# Nanobody edits against an ArpU family regulator

The target was an ArpU family phage packaging/lysis transcriptional regulator from Lysinibacillus.

Target sequence: MKIRHIQLVDEKLTRKAVEEKIEKYRMYLLTVPADYLSKITASYSLAPANSDQFNSKTENAAIKRVEFELAREKYFNWMHKGLMSLKEDERQIIVRRYLQLETEYDIDIWMDLSIGKTKYYKKKWQAVLRLAFALKIEVYQQDRNEVS

Starting nanobody, numbered sequentially along the chain: QVQLQESGGGTVQPGGSLKLSCSAAPEIASKIKEMGWFRQAPGQEREFVAGITWSDGSTYYADSVKGRFTISRDNAMNAVYLQMNSVKAEDTAVYYCAANRGSGLEKFPILVVYWGQGTQVTVSS

The two are predicted to dock like this:
């Protein structure tokens, strides 16, 4: 690794980029719940209750559902590949804090891991930064605040 | 600070049966959405065995154990059980109880939040 020739990472913007990808991941997680799997007929048999326009094209709705599910799967695989590059303790922090439907508070995690607050946050932010690089979403500082 | 406690491991003859148990500590029980079992044989990667969904009791199995193993649950005891029947030599492994908070044990093992310490199952004549 060449630190002398590397642009400096903007850690604040990089954390934001990771948080945005995490939020999208969590949105996709909500679409996996059993109510979709157990009540598919409700989405086919009814006009949308609050739609200002109706769409009676069941064939088009089925195609869009498949496209959504494929995009969701691709997104999960992408995120999970990024997680595989983390150290085990770093990955557990990210998974417990961010990647569950019912996430944990930071204090509960560091107490369960038997580490102090300072060490926990150091590991957490290292994990977020490594995840950003693994996903190729890191943001670099600009010399003149230029948009690229 | 044992969050998942396995029991029931041991030695069993080929074709025999064994029942594994795993209980969740009360402080995590309300947070669990899926529980199940993984196993790891020497020199192998940890692999999924069986899982059960907490909300509706749906079960799912690895192809290698389907028809021979049965997972069940006791919500009142916050426990899951793995009934292992017709065991084979290749079932020899350390069996780990696993739980997550709603992400699919088989599909997304990377998201497992709670692991037991493991219990040894040895199939030998």
């Amino acid at each position: 690794m060449k630190i002398r020739h590397i642009q400096l990472v903007d850690e604040k913007l990089t954390r934001k980029a990771v948080e945005e990808k995490i939020e999208k991941y969590r949105m996709y997680l909500l679409t996996v719940p059993a109510d979709y799997l157990s009540k598919i007929t409700a989405s086919y048999s009814l006009a949308p209750a609050n739609s200002d326009q109706f769409n009676s094209k069941t064939e088009n709705a089925a195609i869009k559902r498949v496209e959504f599910e494929l995009a969701r799967e691709k997104y999960f695989n992408w995120m999970h590949k990024g997680l595989m590059s983390l150290k085990e303790d770093e990955r557990q922090i990210i998974v417990r804090r961010y990647l569950q439907l019912e996430t944990e508070y930071d204090i509960d995690i560091w107490m369960d891991l038997s580490i102090g607050k300072t060490k926990y946050y150091k590991k957490k932010w290292q994990a977020v930064l490594r995840l950003a690089f693994a996903l190729k979403i890191e943001v670099y500082q600009q010399d003149r605040n230029e948009v690229s | 600070q044992v969050q998942l406690q396995e029991s029931g491991g041991g030695t069993v003859q080929p074709g025999g049966s064994l029942k594994l148990s795993c209980s969740a500590a009360p402080e995590i029980a309300s947070k669990i959405k899926e529980m199940g079992w993984f196993r790891q044989a020497p020199g192998q990667e940890r692999e999924f065995v069986a899982g059960i969904t907490w909300s509706d009791g749906s079960t799912y199995y690895a192809d290698s154990v389907k028809g021979r193993f049965t997972i069940s649950r006791d919500n009142a005891m916050n426990a899951v059980y793995l009934q292992m029947n017709s065991v084979k030599a290749e079932d020899t492994a350390v069996y780990y109880c696993a739980a997550n908070r709603g992400s699919g044990l088989e599909k997304f093992p990377i998201l497992v939040v709670y692991w037991g310490q493991g219990t040894q199952v040895t199939v030998s004549s």

All structures and binding outcomes here were computed, and none was measured.

## CDR3 and the target's helices

The first mutant was F108L+L111M. In the nanobody's CDR3, F108 rested on target F76 and H80, while L111 touched target V95 and hydrogen-bonded through its backbone to target Q100. The pair was predicted to destabilize the complex severely. No reliable pose emerged. Losing the flat ring or the branched leucine could have spoiled the nonpolar fit.

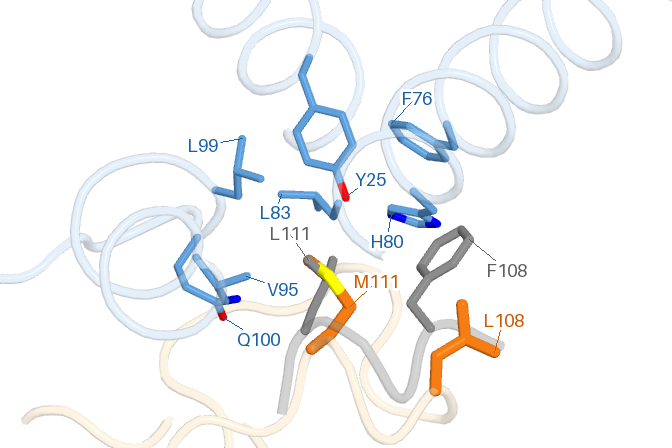
F108L+L111M near target F76, H80, V95 and Q100, with old side chains gray, new ones orange and target residues blue. Dashes in these pictures mark polar contacts in a single prediction; only those that persist from model to model count as bonds in the text.

S30R+F108I changed a CDR1 serine with no lasting target contact and again replaced the ring lying on target F76 and H80. Computed binding fell steeply, and the nanobody could not be placed with confidence. The shared loss of F108 suggested that an aliphatic side chain was a poor substitute, although neither mutant isolated it.

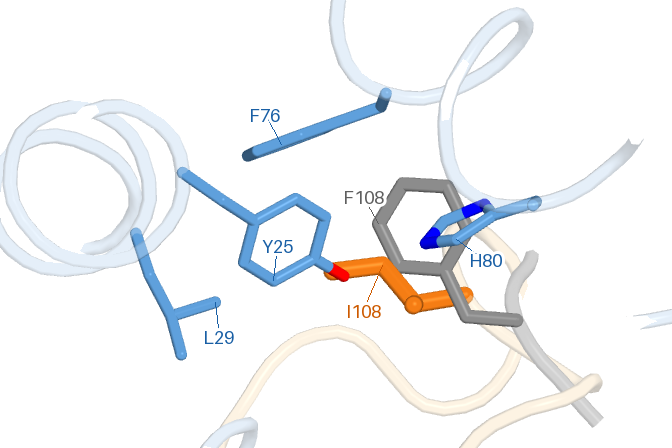
F108I beside target Y25, L29, F76 and H80.

R101K+I110F+Y114G altered CDR3 alone. R101 lay along target Q100, E102 and E104, forming a salt bridge with the last. I110 sat against target H80, L83, M84 and R91, and Y114 grazed target E104. The mutant was predicted to bind far more weakly. Its pose was uncertain, but lysine offers fewer hydrogen bonds than arginine, phenylalanine may have crowded the isoleucine's site, and glycine could have loosened the loop.

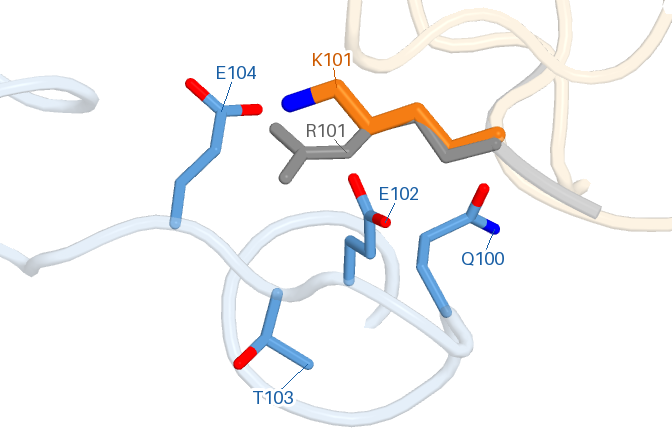
R101K, laid onto the earlier pose, near target Q100, E102 and E104.

T53R+V113A combined an edit at a CDR2 threonine that made no steady contact with one at a valine touching target R96 and Q100. Computed binding went up, and this became the working design. In a shifted pose, R53 hydrogen-bonded to target S38, while A113 stayed against target Q100 and made a backbone hydrogen bond to target Q92. Nanobody N100 gained a hydrogen bond to target Q100, and nanobody K107 and F108 reached target Y36. Either arginine's reach or alanine's smaller size may have favored the new seating.

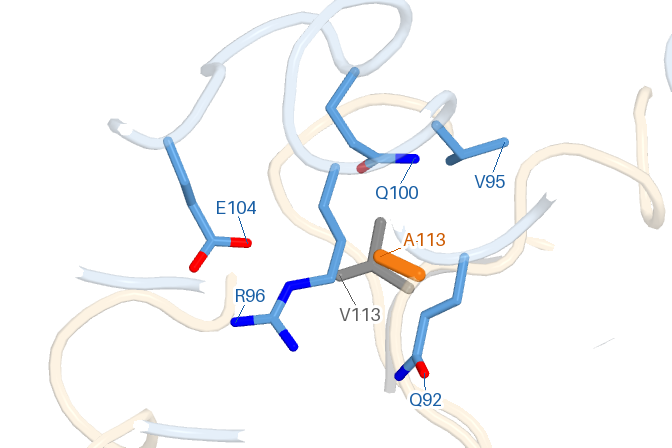
V113A among target Q92, V95, R96 and Q100.

Next came E27D+F108Y+L111A. E27, in CDR1, only brushed target D112. F108 now touched target Y36, L37, F76 and H80, and L111 lay against target H80 and L99. The edits were predicted to be highly damaging, leaving no dependable pose. Tyrosine may have put a hydroxyl where it could not be accommodated, and alanine removed most of a nonpolar contact surface.

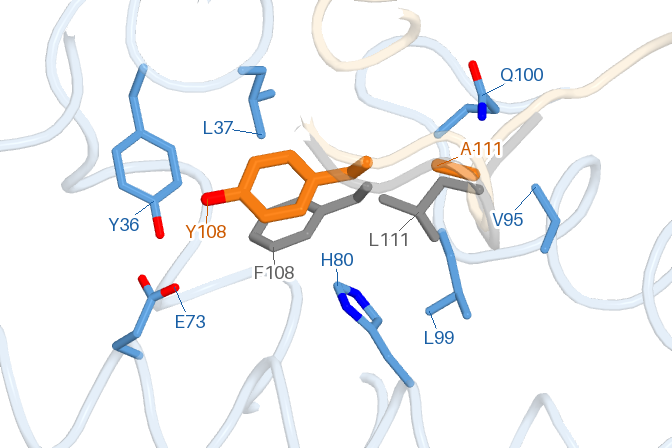
F108Y+L111A, laid onto the earlier pose, near target Y36, L37, H80 and L99.

## The target loop from Q100 to E104

R53S+R101Y+Y114R replaced the arginine bonded to target S38, the arginine now salt-bridged to target E102, and a tyrosine that touched target R96 and hydrogen-bonded to target E104. Predicted binding was weaker. S53 lost its contact, and Y101 kept the backbone bonds to the target loop but could not form the salt bridge. R114 paired with target E104 and D112 while lying near the positive target R96. Repulsion and lost contacts may have outweighed the new ion pairs.

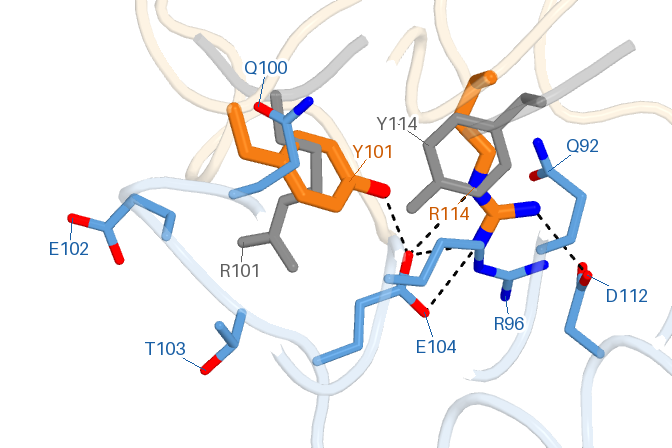
R101Y+Y114R near target R96, Q100, E102, E104 and D112.

In K33H+S103Q+Y114D, the CDR1 lysine had formed a salt bridge with target E102, the CDR3 serine had bonded to the backbone of target L101, and Y114 had touched target R96 and E104. Computed binding dropped sharply. H33 and D114 made no steady contacts, while Q103 bonded to the backbone of target L99 and rested on target Q100. Removing a positive charge and adding a negative one probably suited this acidic loop poorly.

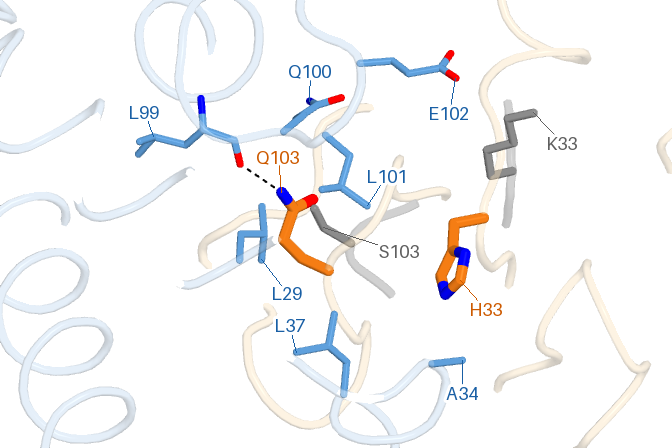
S103Q+K33H near target L99, Q100, L101 and E102.

S103R+K107Y+A113V changed the same serine, a lysine lying on target Y36 and L37, and the alanine beside target Q92 and Q100. The mutant was predicted to bind more tightly and became the working design. The pose shifted, and R103 formed a salt bridge with target E102 and backbone hydrogen bonds with target L101 and E102. Y107 settled on target L29, V32 and L101, and the restored V113 touched target R96. Nanobody R101 now paired with target D112, though close to target R96, and nanobody R53 lost its bond to target S38. A cation at the acidic loop and a ring on a nonpolar patch were plausible gains, but their shares could not be separated.

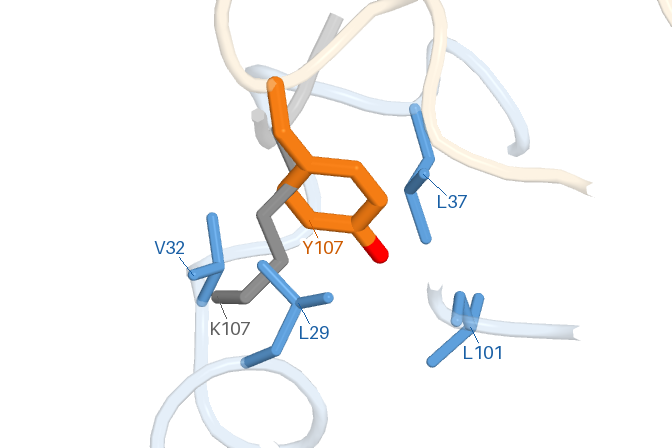
K107Y near target L29, V32, L37 and L101, with the old binder laid onto the new pose.

G102H+L111M edited a CDR3 glycine that skimmed target Q100, E102 and E104, together with the leucine now resting on target L29 and L99. It was predicted to destabilize the complex greatly, and no trustworthy pose was found. Histidine may have lacked room at the glycine's position. Methionine had now appeared at 111 in both this and an earlier unfavorable mutant, hinting that leucine's shape mattered.

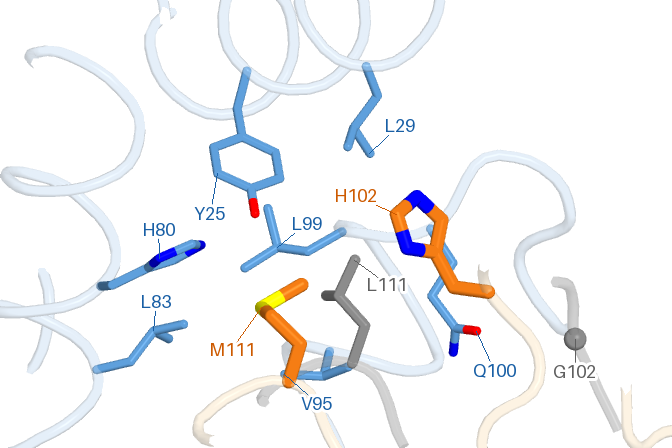
L111M+G102H, with target L29, V95, L99 and Q100.

## CDR2 and the flanks of the CDR3 interface

Y60F+L111A took the hydroxyl from a CDR2 tyrosine with no steady contact and shortened the leucine on target L29 and L99. Computed binding went down by a wide margin. F60 merely grazed target A34, and A111 barely reached target V95 and Q100. Nanobody R103 also lost its salt bridge to target E102. The missing leucine bulk was the likelier cause, since Y60 had contributed little directly.

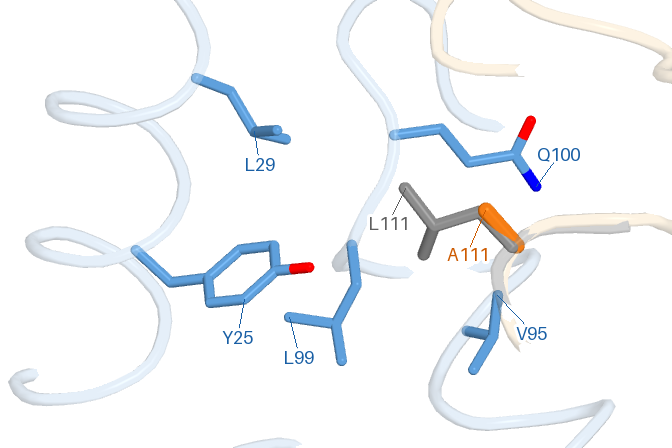
L111A beside target L29, V95, L99 and Q100.

T59S+V113N changed a CDR2 threonine that had no regular target partner and the valine against target R96. The pair was predicted to be tolerated, with binding about unchanged, and was not carried forward. S59 made no steady contact either, whereas N113 hydrogen-bonded to target Q92 and Q100. Nanobody L111 lost target L29, and nanobody Y114 lost its bond to target D112, so gains and losses may have cancelled.

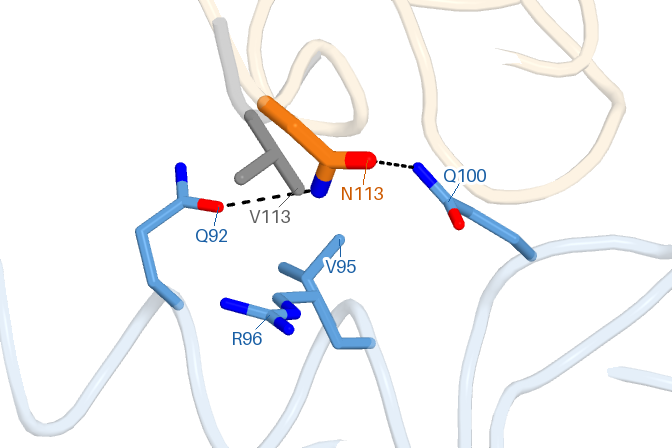
V113N among target Q92, V95, R96 and Q100.

R103H+Y107T+Y114F replaced the arginine paired with target E102, the ring on target L29, V32 and L101, and the tyrosine hydrogen-bonded to target D112. Much weaker binding was predicted. The nanobody moved, placing H103 on target L29, L37, Q100 and L101, T107 on target L37, and F114 on target R96. These contacts apparently did not make up for the lost salt bridge, aromatic surface and hydroxyl bond.

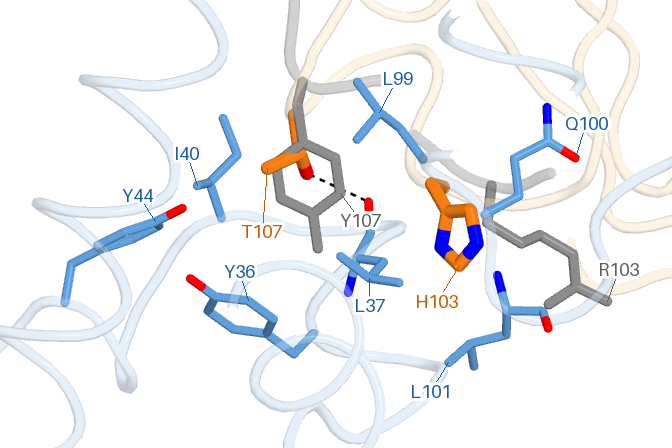
R103H+Y107T near target L37, Q100 and L101, with the old binder laid onto the new pose.

G102L+R103Y+Y107F altered the glycine and arginine facing target E102 and the tyrosine over target L29, V32 and L101. The combination was predicted to be very damaging. In a new pose, L102 only skimmed target L29, L99 and L101, Y103 lay on target P33, and F107 moved to target Y36. The CDR3 loop seemed to have lost its polar attachment, including the salt bridge from nanobody R101 to target D112.

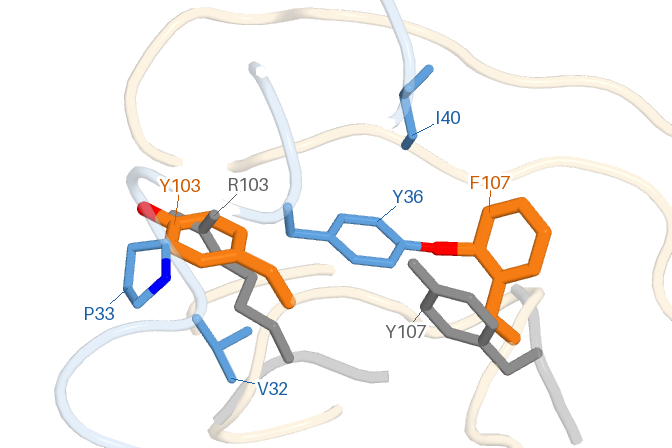
Y107F+R103Y near target V32, P33 and Y36, with the old binder laid onto the new pose.

## The helical face and the acidic residues beside it

F108L+Y114D removed the ring on target F76 and H80 and the tyrosine bonded to target D112. Computed binding declined steeply. The pose shifted, with L108 making only glancing contact with target L29, F76 and H80, and D114 holding no partner. Nanobody R103 lost its salt bridge as well. Leucine probably covered the helical surface less well, and aspartate may have been repelled by nearby target acids.

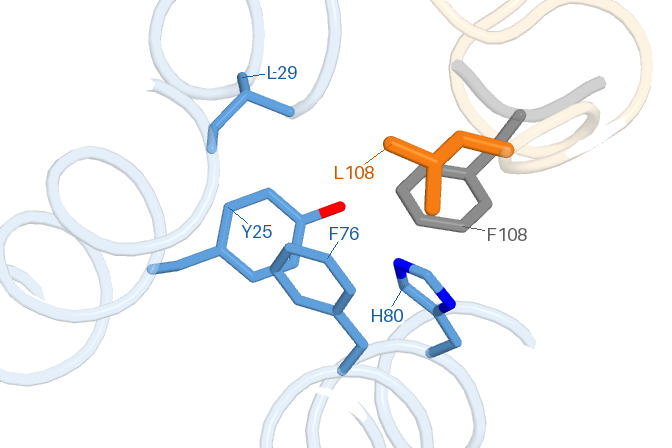
F108L beside target Y25, L29, F76 and H80.

I110W+Y114E enlarged the isoleucine seated among target H80, L83, M84 and R91 and replaced the same tyrosine at target D112. A large destabilization was predicted, and the pose was unresolved. Tryptophan, like phenylalanine before it, may have been too bulky for this site, although the added negative charge was another candidate.

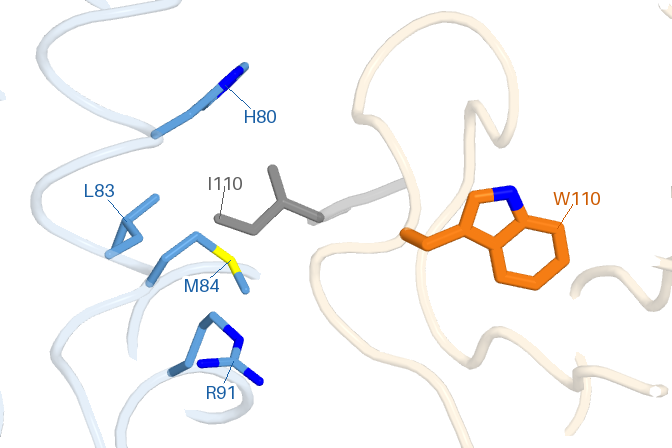
I110W among target H80, L83, M84 and R91.

K33M+D56E+R103Y replaced the lysine and arginine that paired with target E102, along with a CDR2 aspartate lacking steady contact. The mutant was predicted to bind far more weakly. M33 and E56 found no lasting partners, and Y103 rested on target L101 in a shifted pose. Leaving target E102 without these countercharges was the most direct explanation.

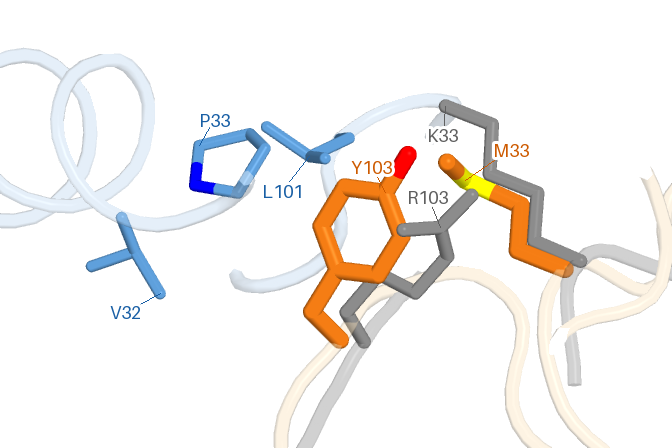
R103Y+K33M near target V32, P33 and L101, with the old binder laid onto the new pose.

Y60V+G102Y changed the CDR2 tyrosine with no steady contact and the glycine skimming target Q100, E102 and E104. Computed binding fell heavily, with no credible pose. Histidine, leucine and tyrosine at 102 had all accompanied large losses, suggesting a need for glycine's small size or flexibility, though Y60V could also have disturbed the nanobody itself.

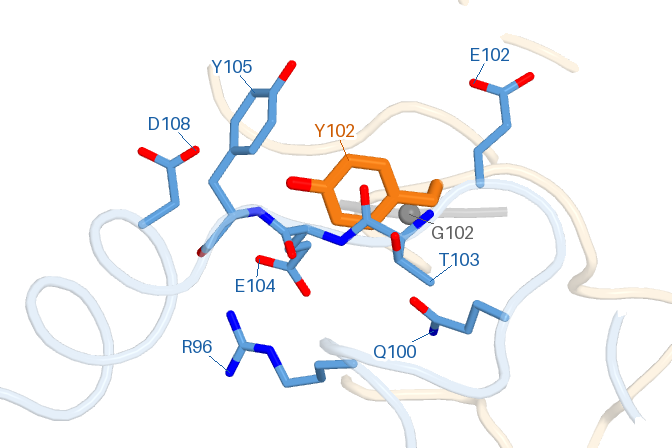
G102Y, laid onto the earlier pose, near target Q100, E102 and E104.

## What the target wants from a binder

The best design carried T53R+S103R+K107Y, with position 113 back at valine. It had a confidently modelled interface and was predicted to bind far more tightly than the starting nanobody.

Final sequence: QVQLQESGGGTVQPGGSLKLSCSAAPEIASKIKEMGWFRQAPGQEREFVAGIRWSDGSTYYADSVKGRFTISRDNAMNAVYLQMNSVKAEDTAVYYCAANRGRGLEYFPILVVYWGQGTQVTVSS

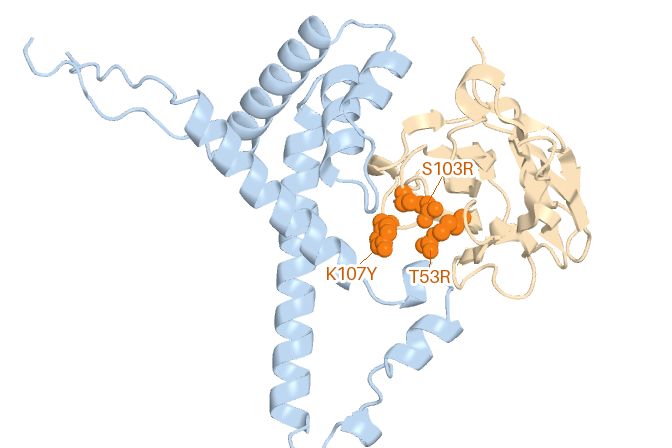
The whole final complex, with the target pale blue, the nanobody pale orange and side chains that differ from the start as orange spheres.

Every mutant combined edits, so preferences at single positions remained inferences. The predictions favored an interface carried by CDR3, with closely fitted nonpolar side chains: F108 on target F76 and H80, I110 among target H80, L83, M84 and R91, and L111 on target L29 and L99. They also favored a tyrosine at nanobody position 107, covering target L29, V32 and L101.

Beside that surface, the predictions favored positive charges facing the target's acids. Nanobody K33 and R103 paired with target E102, nanobody R101 with target D112, and nanobody K31 with target D108. Hydrogen bonds from nanobody N100 to target Q100 and from nanobody Y114 to target D112 completed the polar edge. Nanobody position 113 appeared permissive, accepting valine, alanine or asparagine, and R53 kept no steady contact in the final pose.

The predictions argued against replacing nanobody F108 or L111 even with similar residues, putting aromatic rings at 110, adding bulky side chains at G102, placing acids at 114, or removing the cations that faced target E102.